Target, the protein component of ribonuclease P from Candidatus Berkelbacteria: MLKKSQSLKGKRNFSCVLKSSRPAYFQVLKIWSCPSPSLKTQLKTQFGIMVSKKVSGKAVVRNRLKRQLKAVLHQALKKEGRNLNAKKVVLSFYQTPDLEKSFEIINKDIEQWLKKLS

Starting binder, a 124-residue nanobody (VHH): QVQLQESGGGLVQPGGSLRLSCAASGRTSSNYFMGWFRQAPGKGREFVASILWNAGITDYTDSVKGRFTISRDNAKNTMYLQMNNLKPEDTATYYCARAEPGSGGDRDSDFDHWGQGTQVTVSS

The predicted pose of the binder on its target:
């Protein structure tokens, strides 16, 4: 589970990141990030997760995907440590994964994303 | 191995149109960017347009927006660039390129497979 201090809060924070950066596209995820541009930003990277109705109209599916992404992200960040520079990161699906393989697909995207950060 | 072959270049008058094609052969991954870049003599290679294959998400450099349209044909594994209202400054060698996922698909460094290029000359 991501810590509260690592979760982006409020629609204004999401909009700021989305307007200030272009996403990188993976198999099913798109990921925005921007550096912390001011001295008043946190030292730790903050994360926001979105799953839009365009991905699925069923709330149970959207909530399942959100939980899977949170779990994958949490485990990956534990292994990599907290060496990310202070950033704001938004993660979203731009297409629906095969639901039978969704955890595996999400995990591969996050692993590829973290490799590109190193 | 992915191999890319451009075609459709040529000489055209200002205001004219051309359609470039990029045929991909070899093994393809499930999702990737395809893009068009161009290089005029003495200049660096610049981004023109890209498409994220499975999602159809496109991007264009500002100078070609409204004039150029990127598209794809899945059955033929072919990407196209429809170029309308051509201007002398569009004169360049046009390259198609392919990138792995994990990028924005709008920079030269995002792409790891390149075609050989096709010449487009816009002149009266």
């Amino acid at each position: 589970m991501l810590k509260k201090s690592q979760s982006l809060k409020g629609k204004r924070n999401f909009s700021c990141v989305l307007k200030s950066s272009r996403p990188a596209y993976f198999q099913v995820l798109k990921i925005w990030s921007c550096p912390s541009p001011s001295l008043k930003t946190q030292l730790k990277t903050q994360f926001g997760i979105m799953v839009s109705k365009k991905v699925s109209g069923k709330a149970v599916v959207r909530n399942r995907l959100k939980r899977q992404l949170k779990a994958v992200l949490h485990q990956a960040l534990k292994k990599e440590g907290r060496n990310l520079n202070a950033k704001k990161v938004v993660l979203s699906f731009y297409q629906t994964p095969d639901l039978e393989k969704s955890f595996e697909i999400i995990n591969k995207d996050i692993e590829q994303w973290l490799k590109k950060l190193s | 191995q992915v191999q890319l072959q451009e075609s459709g270049g040529g000489l055209v008058q200002p205001g004219g149109s051309l359609r470039l094609s990029c045929a991909a052969s070899g093994r393809t991954s499930s999702n990737y960017f395809m893009g068009w870049f161009r290089q005029a003599p003495g200049k660096g290679r610049e981004f023109v347009a890209s498409i994220l294959w499975n999602a159809g998400i496109t991007d264009y450099t500002d100078s070609v927006k409204g004039r150029f349209t990127i598209s794809r044909d899945n059955a033929k594994n072919t990407m196209y660039l429809q170029m309308n209202n051509l201007k002398p400054e569009d004169t360049a060698t046009y390259y198609c390129a392919r990138a792995e996922p994990g990028s924005g698909g709008d920079r030269d460094s995002d792409f790891d497979h390149w075609g050989q290029g096709t010449q487009v000359t816009v002149s009266s």

The site is formed mainly by target loop residues R22 to Q27, Y94 and Q95, with helix residues Q112 and K116 nearby. Numbering is sequential along each chain and follows no antibody scheme. All structures and binding outcomes here come from computer prediction, and none is measured.

At the start, binder F33 (CDR1), L52 and I57 (CDR2) pack on target Y25. Binder L52 and A55 lie against target Y94, which takes a hydrogen bond from binder N31. In CDR3, P101 rests on target F26, and G102 and S103 pair their backbones with that of target Y25. Target R22 forms salt bridges with binder D59 and D106. Each candidate is built on the parent sequence, meaning the best design so far, and every change is in the binder.

The interaction made by the I57V/S103H candidate is predicted to lose strength against the parent sequence. No reliable pose emerges, so the new contacts are unknown. Valine shortens a CDR2 side chain that packs on target Y25, while histidine adds a ring where CDR3 bonds to the backbone of the same tyrosine. Either could be responsible.

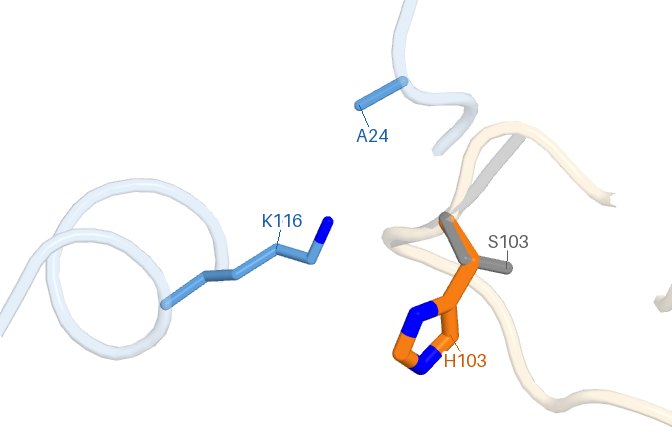
S103H near target A24 and K116, with the old side chain in gray, the new one in orange and target residues in blue. The close-ups each come from a single predicted structure, whose polar contacts are dashed; the text counts only contacts that most of the models share.

Against the parent sequence, the G102H candidate loses on predicted affinity. Its position on the target is uncertain. G102 makes a backbone hydrogen bond with target Y25, and glycine can fit tight spaces and adopt backbone angles that other residues resist. Histidine may crowd the contact or bend the loop out of register.

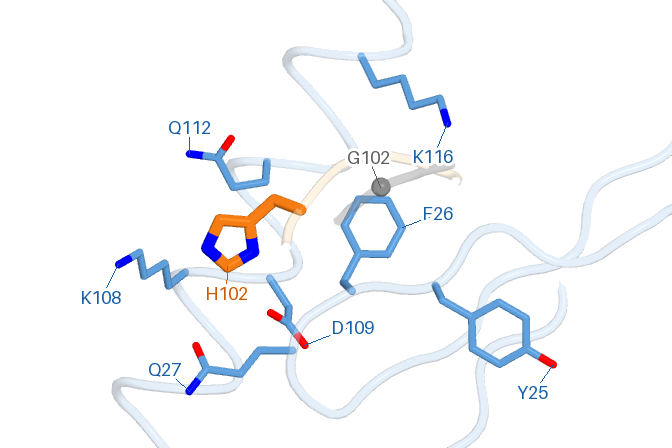
G102H with target Y25, F26, Q27, Q112 and K116.

Carrying S30Q/S103F, the modelled complex appears less stable than with the parent sequence. Again there is no dependable pose. S30 in CDR1 only grazes target Q27, whereas S103 bonds directly to the backbone of target Y25. That makes the bulky phenylalanine the likelier cause, though the pair does not separate the two.

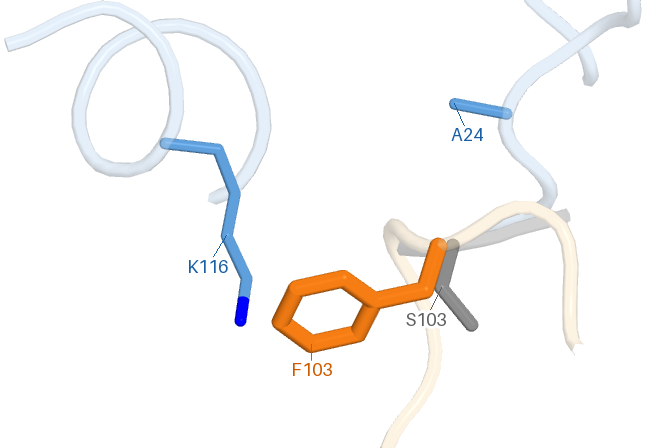
S103F near target A24 and K116.

P101G weakens predicted affinity for the target. The proline packs on target F26 and restricts the CDR3 backbone just ahead of the residues that pair with target Y25. Glycine offers neither a packing surface nor stiffness, which may explain the loss, but the candidate has no trustworthy pose to confirm it.

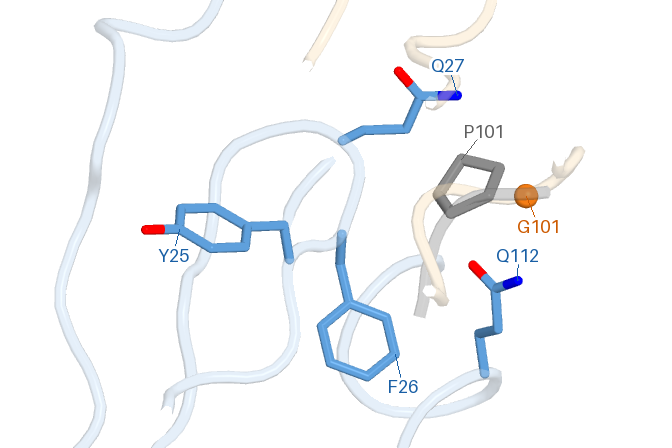
P101G laid onto the earlier design's pose, with target Y25, F26, Q27 and Q112.

The interaction made by the G104T/D108E candidate is predicted to gain strength over the parent sequence. G104 offers only a backbone hydrogen bond to target R22, while threonine packs on target R22 and A24. Position 108, also in CDR3, has no lasting target contact as either acid. The new packing is the more plausible source of the gain, although an indirect effect of E108 is possible. Both changes enter the parent sequence.

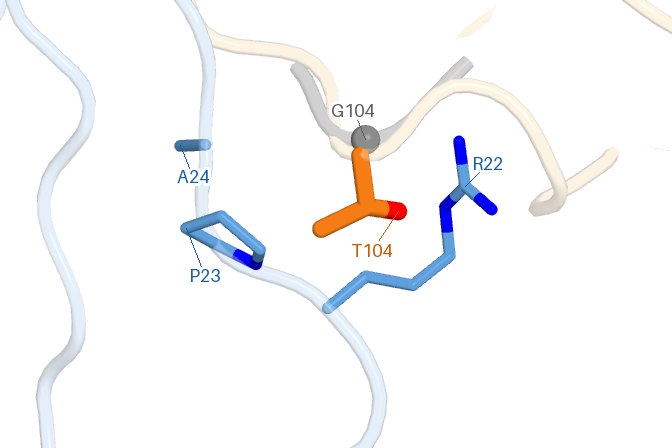
G104T with target R22, P23 and A24.

Against the parent sequence, the S103T/T104N candidate loses heavily on predicted affinity. T103 keeps the backbone bond with target Y25. N104 trades packing on target R22 and A24 for hydrogen bonding to the backbone of R22 and P23, and binder G102 loses a backbone bond that it makes to target K116 in the parent sequence. These modest shifts do not clearly account for so large a drop.

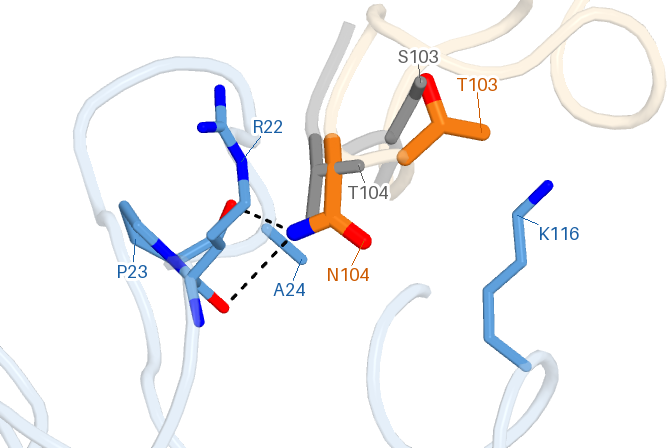
S103T/T104N with target R22, P23, A24 and K116.

Carrying D106L, the complex is predicted to be less stable than with the parent sequence. Aspartate and leucine both pack on target R22, and the starting salt bridge from this position is already absent in the current parent's model. Leucine can lie along the arginine's carbon chain but offers nothing to its charged tip, so a polar residue may suit this spot better.

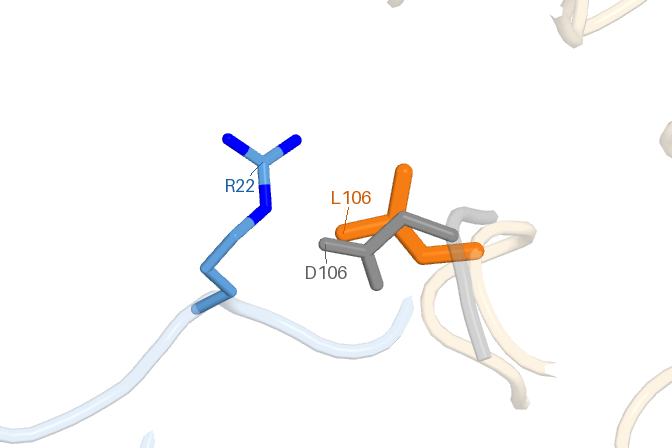
D106L beside target R22.

S30R/S103N lowers the expected affinity for the target. R30 brushes target Q27 as lightly as serine does, and N103 preserves the backbone bond with target Y25. Binder I57 even gains packing on target Y94, and P101 on target F26. The contacts leave this loss unexplained, though an added arginine may be unwelcome near a target rich in lysine and arginine.

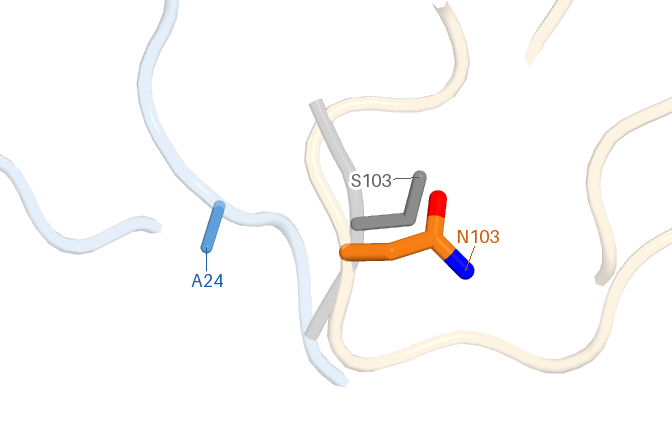
S103N near target A24.

The interaction made by the P101I/T104N candidate roughly keeps the predicted strength of the parent sequence. In the parent, P101 only skims target Y25, F26, Q112 and K116, whereas isoleucine packs on F26 and Q27. N104 again swaps packing for bonds to the backbone of target R22 and P23. Binder I57 picks up target Y94, and G102 loses its bond to target K116. Better packing at 101 may offset a cost at 104, but the parent sequence stays as it is.

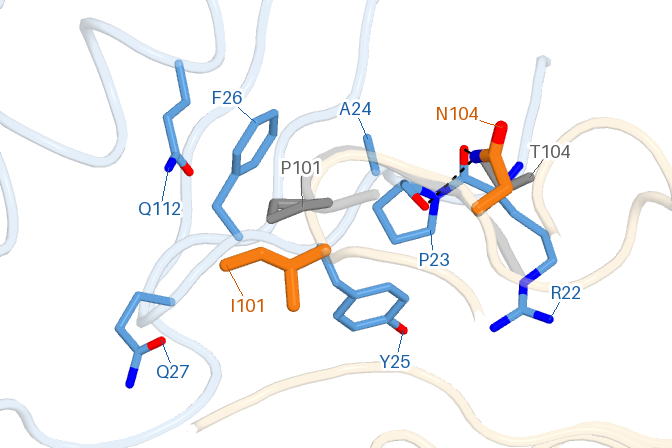
P101I/T104N with target R22, P23, A24, F26 and Q27.

Against the parent sequence, the S103F candidate loses on computed affinity. The backbone bond with target Y25 survives, the new ring packs on target K116, and binder P101 settles onto target F26. Binder G102, however, no longer bonds to K116. With the change isolated, a large aromatic side chain looks poorly suited to 103 despite the extra contact, perhaps because it crowds the loop.

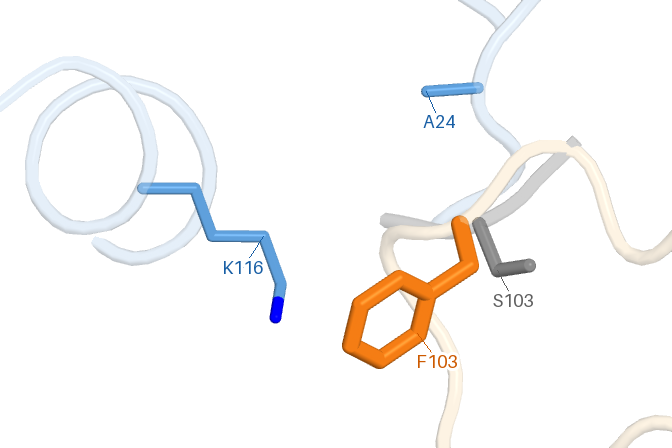
S103F on the G104T/D108E background, with target A24 and K116.

Carrying P101V/S103T, the modelled complex appears more stable than with the parent sequence. Valine replaces the proline's glancing contacts with packing on target F26 and a backbone hydrogen bond to target Q112. T103 retains the pairing with target Y25, and binder I57 gains packing on target Y94. The bond from G102 to target K116 disappears here too, so it seems dispensable. Valine and threonine both branch close to the backbone and favor extended conformations, which may suit a loop lying along the target's main chain. Neither can be credited alone, and both are carried forward.

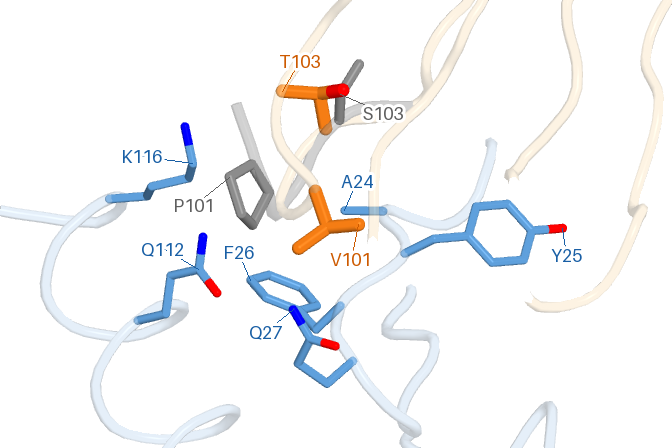
P101V/S103T with target A24, Y25, F26, Q112 and K116.

G102E/T104I sharply weakens predicted affinity for the target. The candidate cannot be placed with confidence. Isoleucine removes the hydroxyl from a residue that packs on target R22, and glutamate puts a long, charged side chain where glycine pairs with target Y25. The result resembles G102H and fits a need for glycine at 102, although I104 may share the blame.

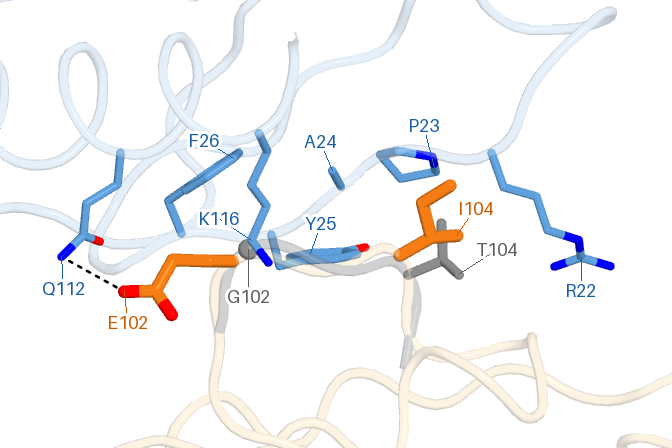
G102E/T104I with target R22, A24, Y25, F26 and K116.

The interaction made by the T103G/D106Y candidate is expected to lose strength against the parent sequence. G103 still bonds to the backbone of target Y25. Y106 packs on target R22 but cannot form the salt bridge that D106 makes in this parent, and binder T104 loses its packing on R22. A looser backbone at 103, a bulky ring at 106, or both may disturb the fit around the arginine.

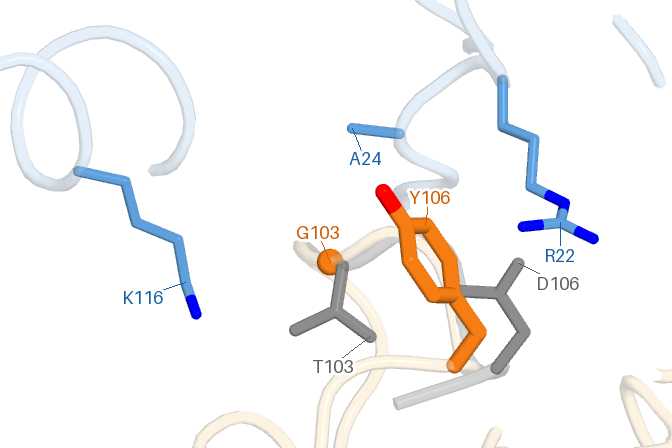
T103G/D106Y with target R22, A24 and K116.

Against the parent sequence, the D106N candidate wins on predicted affinity. Aspartate packs on target R22 and forms a salt bridge with it, while asparagine hardly touches it, so the contacts do not explain the gain. One possibility is that binder D59 already satisfies the arginine, leaving little benefit in a second acid there. Unlike leucine or tyrosine, asparagine drops the charge while staying small and polar. D106N joins the parent sequence.

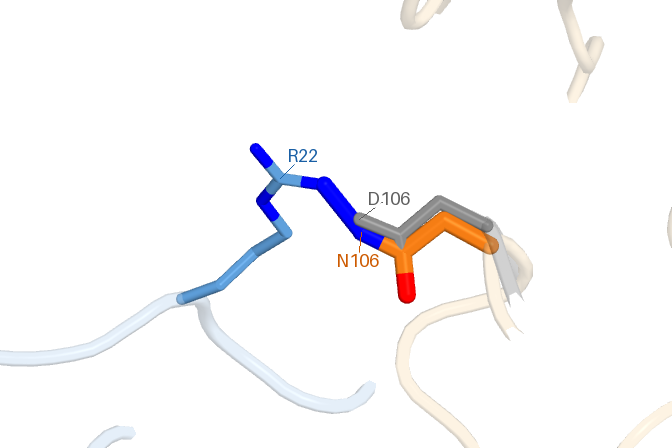
D106N beside target R22.

Carrying S30Y/D59E, the complex appears less stable in prediction than with the parent sequence. Y30 stays at the fringe of target Q27, and E59 in CDR2 keeps both the packing and the salt bridge with target R22. The longer acid might reach its partner less comfortably, but the contacts show no clear cause and the tyrosine may also contribute.

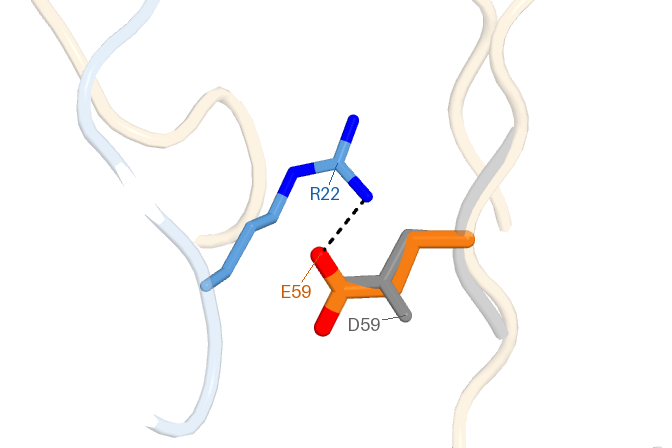
D59E beside target R22.

V101A/N106V reduces modelled affinity for the target. Alanine gives up the packing on target F26 and the backbone bond to target Q112, leaving only faint contact with Y25, F26 and K116. V106 packs on target R22, and binder N31 gains a hydrogen bond to the backbone of target F26. Alanine is probably too small for 101, and valine at 106 may repeat the mismatch suggested by leucine.

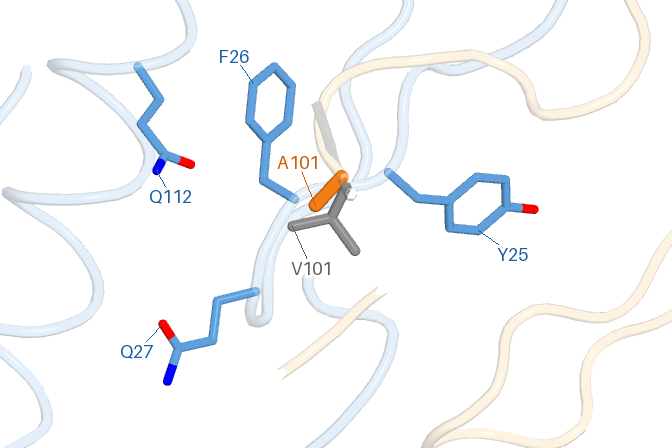
V101A with target Y25, F26, Q27 and Q112.

The interaction made by the T103S/T104Q candidate is predicted to be about as strong as that of the parent sequence. Serine maintains the backbone pairing with target Y25. Glutamine packs on target R22 as threonine does and adds hydrogen bonding with it, through both its backbone and its side chain. Those bonds may do little more than replace bonds to water. The pair is tolerated but is not carried forward.

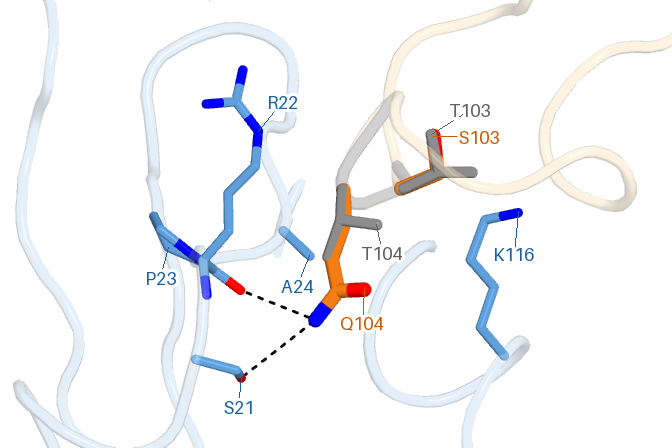
T103S/T104Q with target R22, P23, A24 and K116.

Against the parent sequence, the N54S/V101Y candidate loses on predicted affinity. Position 54 in CDR2 remains peripheral, grazing target Q95 as asparagine and both Y94 and Q95 as serine. Y101 packs on target F26, Q27 and Q112 and keeps the backbone bond to Q112, while binder E100 gains a salt bridge with target K116. The richer contacts do not explain the loss. The ring may be too large for the site, or the serine may carry its own cost.

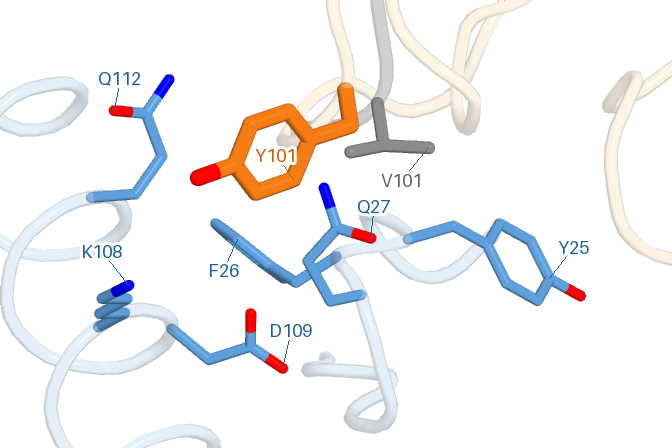
V101Y with target Y25, F26, Q27 and Q112.

The best design overall carries P101V/S103T/G104T/D106N/D108E, all in CDR3. It is predicted to bind far better than the starting nanobody, with moderate confidence in the modelled interface.

Final sequence: QVQLQESGGGLVQPGGSLRLSCAASGRTSSNYFMGWFRQAPGKGREFVASILWNAGITDYTDSVKGRFTISRDNAKNTMYLQMNNLKPEDTATYYCARAEVGTTGNRESDFDHWGQGTQVTVSS

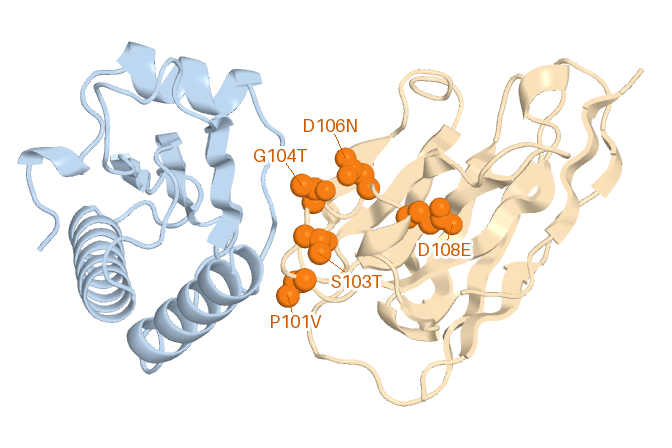
The whole final complex, with the target in pale blue, the binder in pale orange and side chains that differ from the start as orange spheres.

The predictions favor a binder that covers target Y25 and Y94 with hydrophobic side chains, here F33, L52, A55 and I57, supported by a hydrogen bond from N31 to Y94. Of these, only I57 is varied, and never alone, so the evidence for them is mainly structural. CDR3 pairs with the backbone of target Y25 through positions 102 and 103, where the favored residues are glycine at 102 and a small hydroxyl side chain, serine or threonine, at 103. Position 101 does best with a medium, branched hydrophobic residue against target F26: valine, with isoleucine a possible alternative.

Around target R22, the predictions favor aspartate at binder position 59 for the salt bridge, threonine at 104 for packing, and a small, neutral, polar residue at 106. Glutamine at 104 is tolerated alongside S103. They disfavor replacing G102, putting rings at 103, and placing hydrophobic or bulky side chains at 106. Candidates with glycine, alanine or tyrosine at 101 also fare worse, as do those that enlarge S30, though most of these carry a second change. Extra contacts alone are a poor guide on this target, where the predicted gains come with compact side chains that preserve the backbone pairing with Y25.